# Side-chain changes in a minibinder for a YdhG-like protein

The target is a bacterial YdhG-like domain-containing protein, or possibly one domain of it. Its binding site spans several strands and nearby loops, mixing aromatic side chains with serines and charged residues.

Target sequence: MWICPRCGREFKRTDQGHYCGKAPKTVLEYIDTQPIETHSHLKEMMNAIKNSVPCANECILWSMPYYEKEGKSISFSACKKHISFYVGVETIEKFALELKGFVTKKNAIYLPYDKALPTELIENIVKWCLS

Starting binder, 70 residues: LNERIKKIRKRLKKFPSIQKKFEKILKKAPEYADYMVYIFEQGEEHLKKGKKRSLEIPESKLEDILEELN

Modelled complex:
Amino acid sequence: MWICPRCGREFKRTDQGHYCGKAPKTVLEYIDTQPIETHSHLKEMMNAIKNSVPCANECILWSMPYYEKEGKSISFSACKKHISFYVGVETIEKFALELKGFVTKKNAIYLPYDKALPTELIENIVKWCLS
Amino acid sequence: LNERIKKIRKRLKKFPSIQKKFEKILKKAPEYADYMVYIFEQGEEHLKKGKKRSLEIPESKLEDILEELN
């Protein structure tokens, strides 16, 4: 049994994903709303994106971090055991060899919290997606 | 919530792969219903603006949920 500390709603599962009623307004606020053990990876993810394409517009969409430049976009969200990095099918295909060690879905790469983030790979992907 | 789900089901009839994931989650973990409804409603707003890729994020979030349930 878990009670969300932000909205007070009760759930069967700890850290149950839900719409909390008040979306964070910034990526840093978003990170602060996540379980504390995820903060290091989430901040590393934010920094990797900002370092790669500093001119990208950073905002919140779907209550999660969203980055766009010239009609192209990427985003990520915190899941229970991993970051989901939403990059689109073309990116998954482009980086298929470099991604062999990662779980990938149709449009996303899973980056587990129990492993170091592949910062150089993330930066290369971000530069490719947003350029 | 029941009425909002009903509307989403009508829209998902056109997208069987997404519908299958949506219904599987509702059956297996109904506590995600509120979250899924929110995500699809946000996607509907984008779809009204003519952006058909507005289902990409909702579908990816369904995949995230299914992965957590396995």

The binder meets the site with helices 3 and 4. All structures and binding effects described here are predicted by computation, and none is measured in a laboratory. Each candidate makes one change to the best design so far and is compared with it.

## K61T

What happens when binder K61, which hydrogen-bonds from helix 4 to target S77, becomes threonine?

Predicted binding stays level, so the starting design remains. The shorter side chain finds no steady partner, suggesting that the S77 bond adds little here.

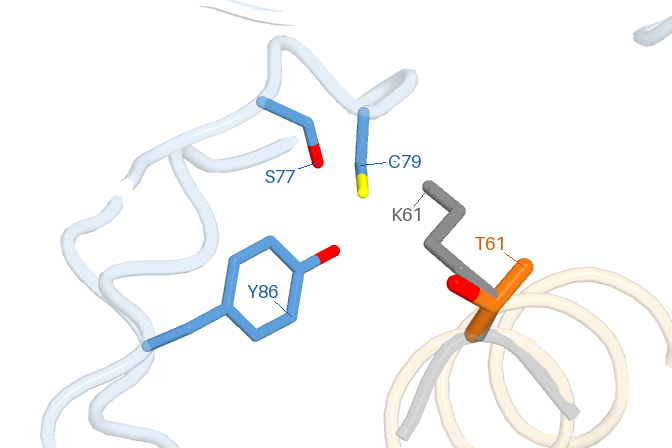
K61T near target S77, C79 and Y86, with the old side chain gray, the new one orange and target residues blue. Only one of the repeated predictions is pictured each time, with dashes for its possible hydrogen bonds; the text follows the consensus of the predictions, so the two can differ.

## Y38Q

Binder Y38, in helix 3, rests against target Y19. How does glutamine fare there?

It brings a large predicted gain and is carried forward. Q38 still meets target Y19, and binder L55 now lies against target W62. A slimmer, more flexible side chain may let the binder settle better than the bulky ring does.

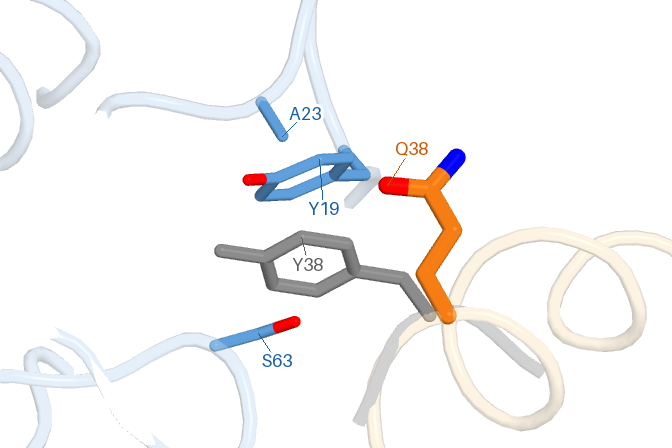
Y38Q near target Y19, A23 and S63, with the old binder laid onto the new pose.

## D64V

In helix 4, binder D64 touches target C79 and hydrogen-bonds to target S84, Y86 and Y110. What does valine do in its place?

The prediction is about the same, and D64 stays. Valine gives up the hydrogen bonds but still touches target C79 and Y110. Binder E67 gains a bond to target Y110, which may partly compensate.

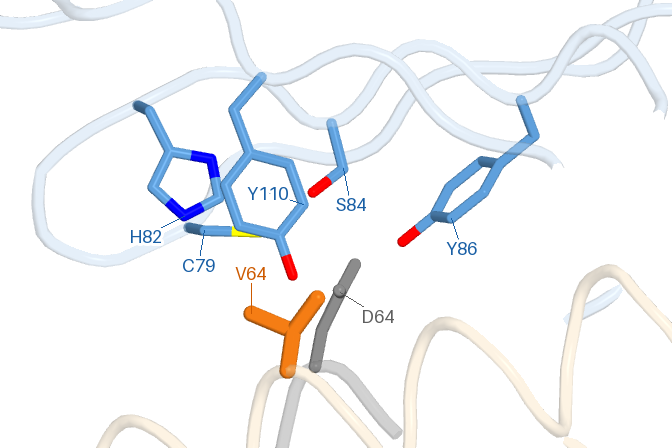
D64V among target C79, S84, Y86 and Y110.

## F40D

What if binder F40, a helix 3 residue that only grazes target W62, becomes aspartate?

The result is a large predicted loss, so F40 is retained. Aspartate has no lasting target contact, and binder H46 and I57 lose some of their packing. The phenylalanine may support the binder's own fold, a role that a small charged group would fill poorly.

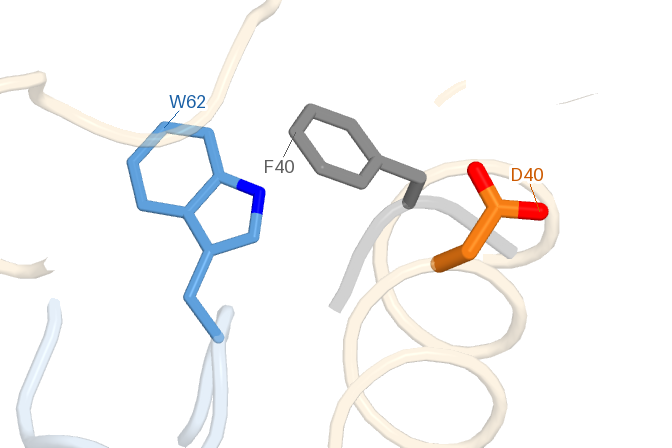
F40D beside target W62.

## I39Y

Binder I39, in helix 3, leans on target W62. How does tyrosine compare?

The two are predicted to bind similarly, and I39 remains. Tyrosine also meets target W62, so the larger ring seems to add nothing that isoleucine lacks.

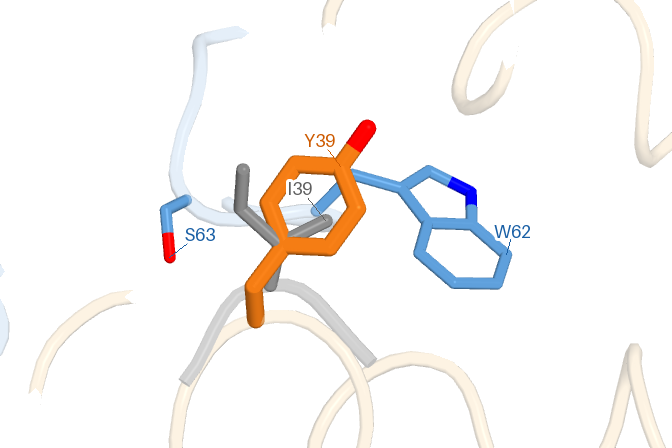
I39Y beside target W62 and S63.

## H46N

Further along helix 3, binder H46 sits against target L61 and W62. What follows from changing it to asparagine?

Neither gain nor loss is predicted, and H46 stays. The smaller residue keeps target W62 but lets go of L61, a contact that appears dispensable.

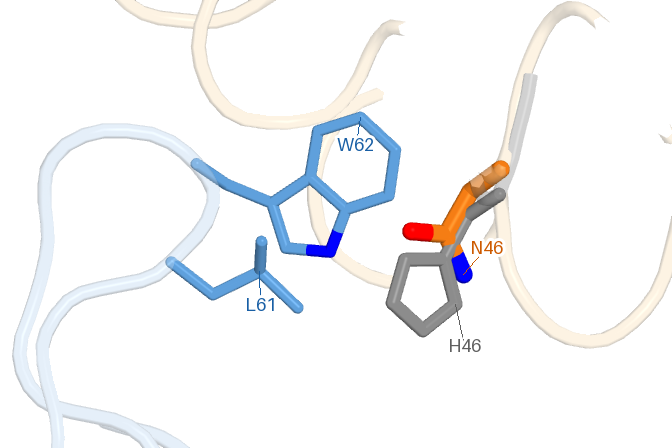
H46N beside target L61 and W62.

## I57M

From helix 4, binder I57 nestles among target W62, M64, Y66, S75 and Y86. What does methionine make of this spot?

Predicted binding holds steady, leaving I57 in place. Methionine lies along target Y66, S73, I74 and S75, apparently trading one patch of packing for another of similar value.

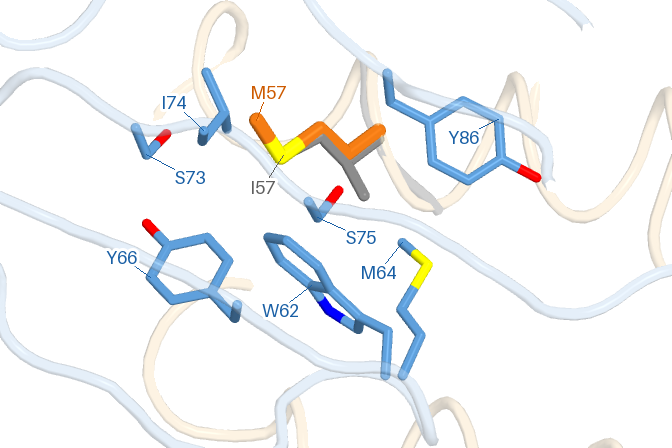
I57M among target W62, M64, Y66, S73, I74, S75 and Y86.

## H46L

How does leucine do in place of binder H46, against target L61 and W62?

This candidate is a predicted tie and is set aside. Leucine touches only target W62, which suggests that the position does not require a polar group.

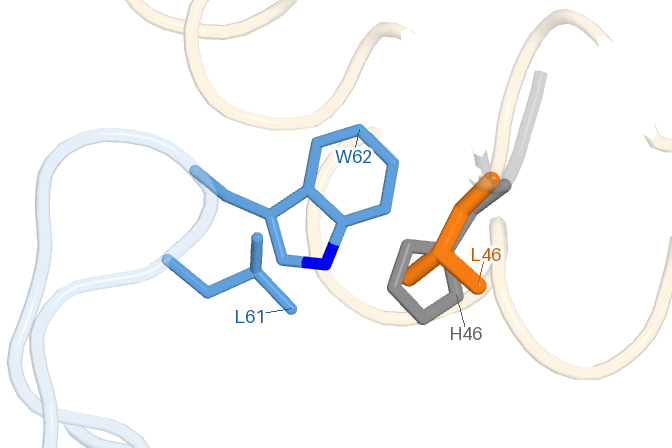
H46L beside target L61 and W62.

## H46Y

And if binder H46, with its contacts to target L61 and W62, becomes tyrosine?

The prediction hardly moves, so histidine remains. Tyrosine preserves both contacts. The position seems tolerant, since every residue tried there reaches target W62 and fares alike.

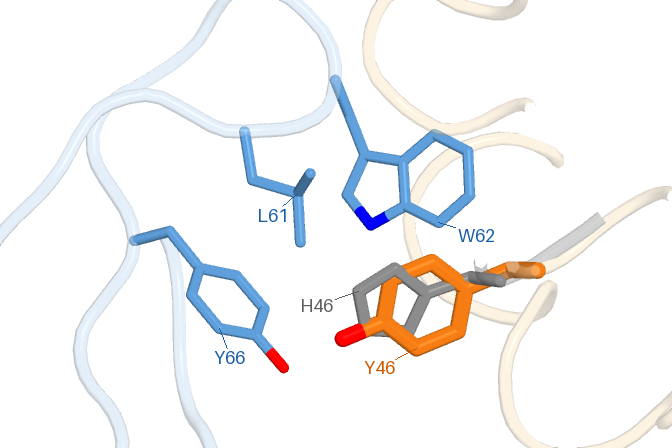
H46Y near target L61, W62 and Y66.

## K61Q

In the best design so far, binder K61 touches target M64 and hydrogen-bonds to target S77. What is the effect of glutamine?

A predicted loss follows, and K61 is kept. Glutamine still touches target M64 but bonds to the backbone of target W62, while binder E31 and Q38 lose contacts with target R13, Q16 and Y19. Since threonine is tolerated in the starting design, this rearrangement is a likelier cause than the missing charge.

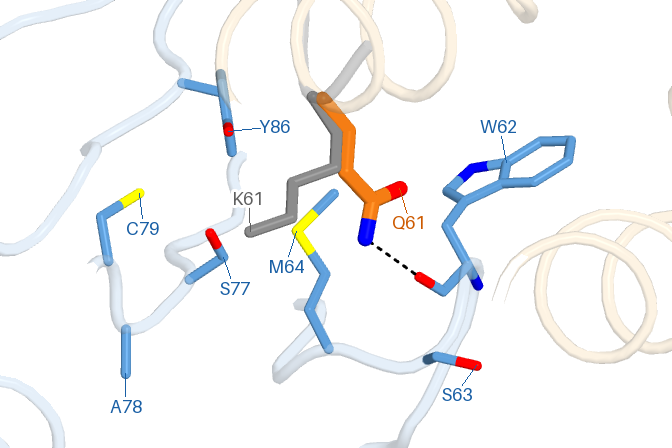
K61Q near target W62, M64 and S77.

## L55F

Binder L55, in helix 4, presses against target W62. What happens with phenylalanine?

The change gives a predicted loss and is dropped. The new ring only skims target W62, and binder H46 loses its contact with that tryptophan. A larger, stiffer side chain probably fits this space less well.

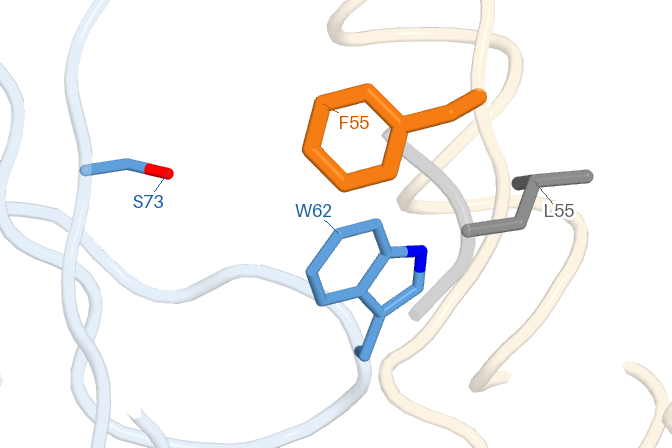
L55F near target W62 and S73.

## P58S

What comes of putting serine at binder P58, another helix 4 contact for target W62?

There is a predicted gain, and S58 joins Q38 in the best design so far. Serine has no steady target contact in this candidate, but the binder shifts, bringing its Y32 to target R13 and its I39 and Q42 to target Y19. Proline restricts the backbone and lacks an amide hydrogen, so removing it may let the helix sit more comfortably.

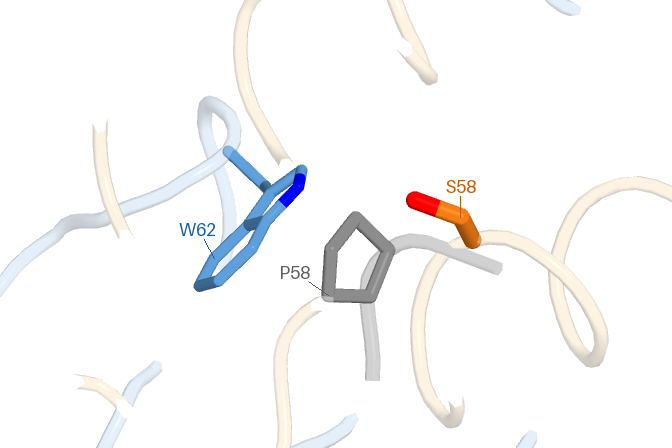
P58S beside target W62.

## Q42N

Binder Q42, in helix 3, now touches target Y19 and W62. What does shortening it to asparagine do?

It yields a predicted gain and is carried forward. N42 hydrogen-bonds to the backbone of target I60, W62 and S63, and fits against target I60 and L61. Binder Q38 gains a bond to target S63, while binder I39 and F40 close in on target W62. The shorter amide seems to have the right reach for this stretch of backbone.

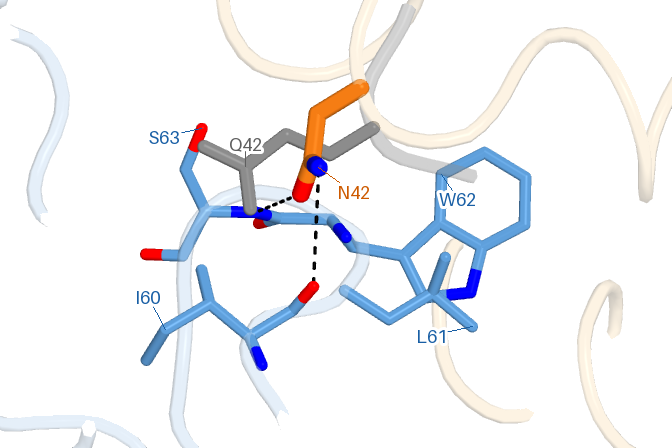
Q42N near target I60, L61, W62 and S63, with the old binder laid onto the new pose.

## E67I

Near the end of helix 4, binder E67 just brushes target K105 and Y110. How does isoleucine fare?

No clear difference is predicted, and E67 stays. Isoleucine makes the same faint contacts, probably too distant to benefit from its hydrophobic surface.

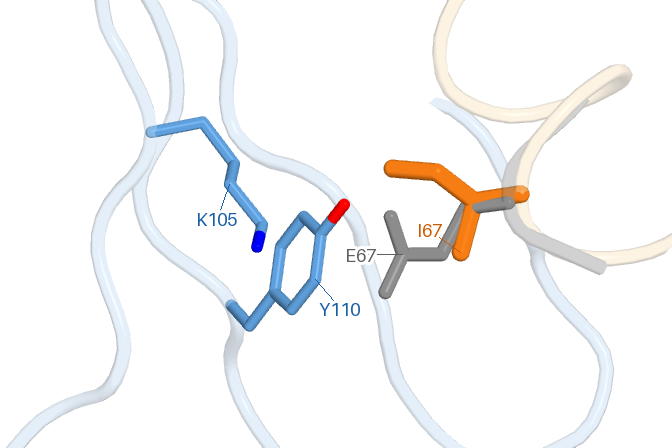
E67I near target K105 and Y110.

## E67V

What about valine at binder E67, on the fringe of target K105 and Y110?

Predicted binding is again level, so the change is not adopted. Valine holds no steady target contact, suggesting that this position contributes little.

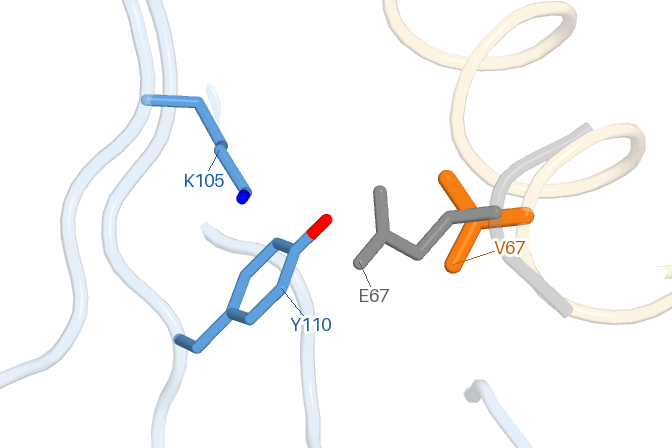
E67V near target K105 and Y110.

## E31P

Binder E31 touches target Q16 from the start of helix 3. What does proline do there?

It leaves the prediction about where it is, and E31 remains. Proline touches target F11 instead. Helices often accept proline in their first turn, which may explain the tolerance.

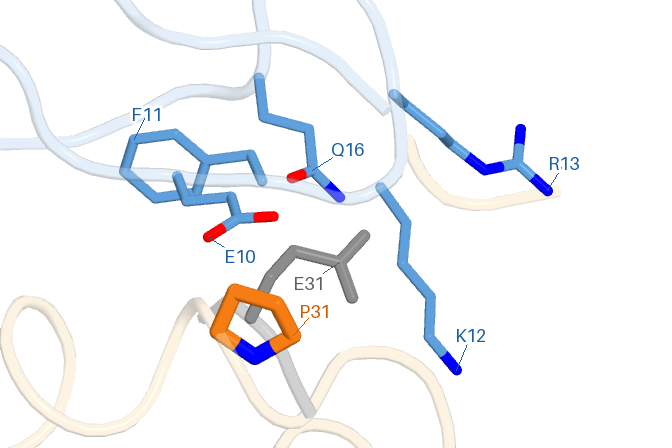
E31P near target F11, R13 and Q16.

## I39L

Does it matter whether binder I39, against target W62, becomes leucine?

The computed outcome is a draw, and I39 stays. Leucine meets target W62 and S63, while binder Q38 loses its bond to that serine. As with tyrosine, covering the tryptophan may be enough.

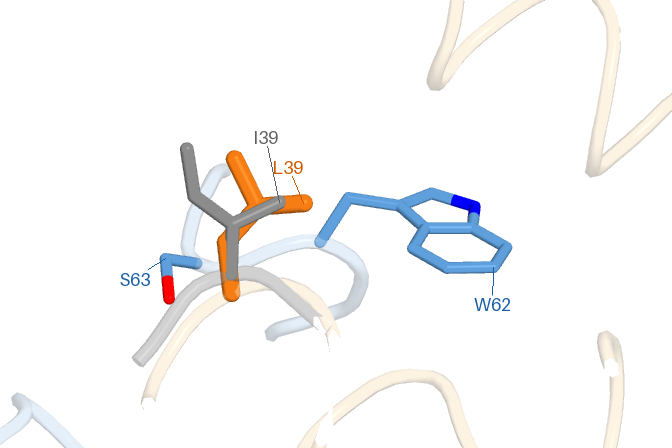
I39L beside target W62 and S63.

## Q38M

Binder Q38 touches target Y19 and hydrogen-bonds to target S63. How does methionine compare?

The two come out about even in predicted binding, so Q38 is kept. Methionine touches target Y19 and A23 and bonds to target S63 through its own backbone. A slender, flexible shape thus seems to matter more here than the amide.

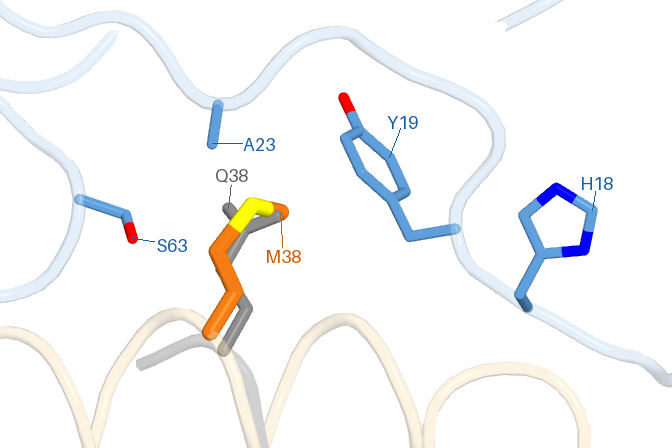
Q38M near target Y19, A23 and S63.

## D64L

Binder D64 still touches target C79 and bonds to target S84, Y86 and Y110. What happens with leucine?

A large predicted loss results, and D64 is retained. Leucine touches target C79 and Y86 without those hydrogen bonds, and binder Q38 and N42 each lose a bond too. Valine also lacks the bonds yet is tolerated in an earlier design, so leucine's extra bulk, or the binder's altered seating, may be responsible.

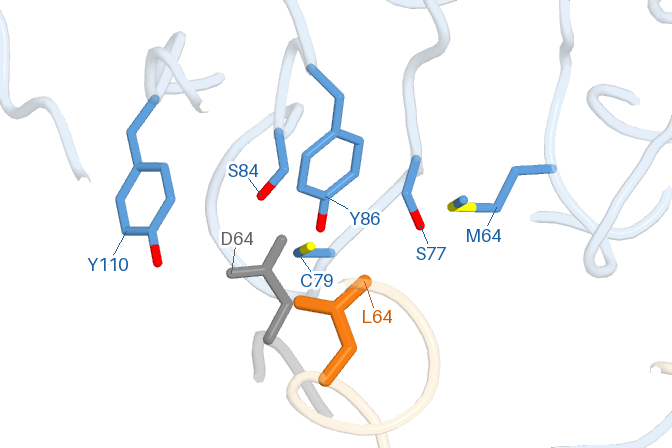
D64L among target C79, S84, Y86 and Y110.

## Y38Q + P58S + Q42N

The best design overall carries these three changes. It shows a large predicted gain over the start, and its interface is modelled with confidence.

Final sequence: LNERIKKIRKRLKKFPSIQKKFEKILKKAPEYADYMVQIFENGEEHLKKGKKRSLEISESKLEDILEELN

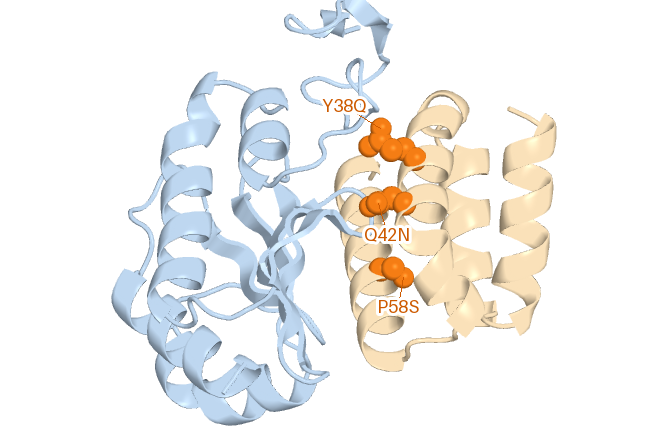
The whole final complex, with the target pale blue, the binder pale orange and the side chains changed by Y38Q + P58S + Q42N as orange spheres.

## What does this target want from a binder?

The predictions favor surrounding target W62, here with binder I39, F40, H46, L47 and L55 among others, while a short amide at binder position 42 bonds to the neighboring target backbone. They also favor slender glutamine or methionine at binder position 38, beside target Y19, and serine over proline at binder position 58.

Across the target's strands, the favored binder places isoleucine or methionine at position 57, keeps lysine at 61, and offers aspartate at 64 to the hydroxyls of target S84, Y86 and Y110. Binder positions 31, 39, 46 and 67 accept the alternatives tried without predicted gain.

On the binder, the predictions advise against a bulky ring at 38 or 55, aspartate at 40, glutamine at 61 and leucine at 64.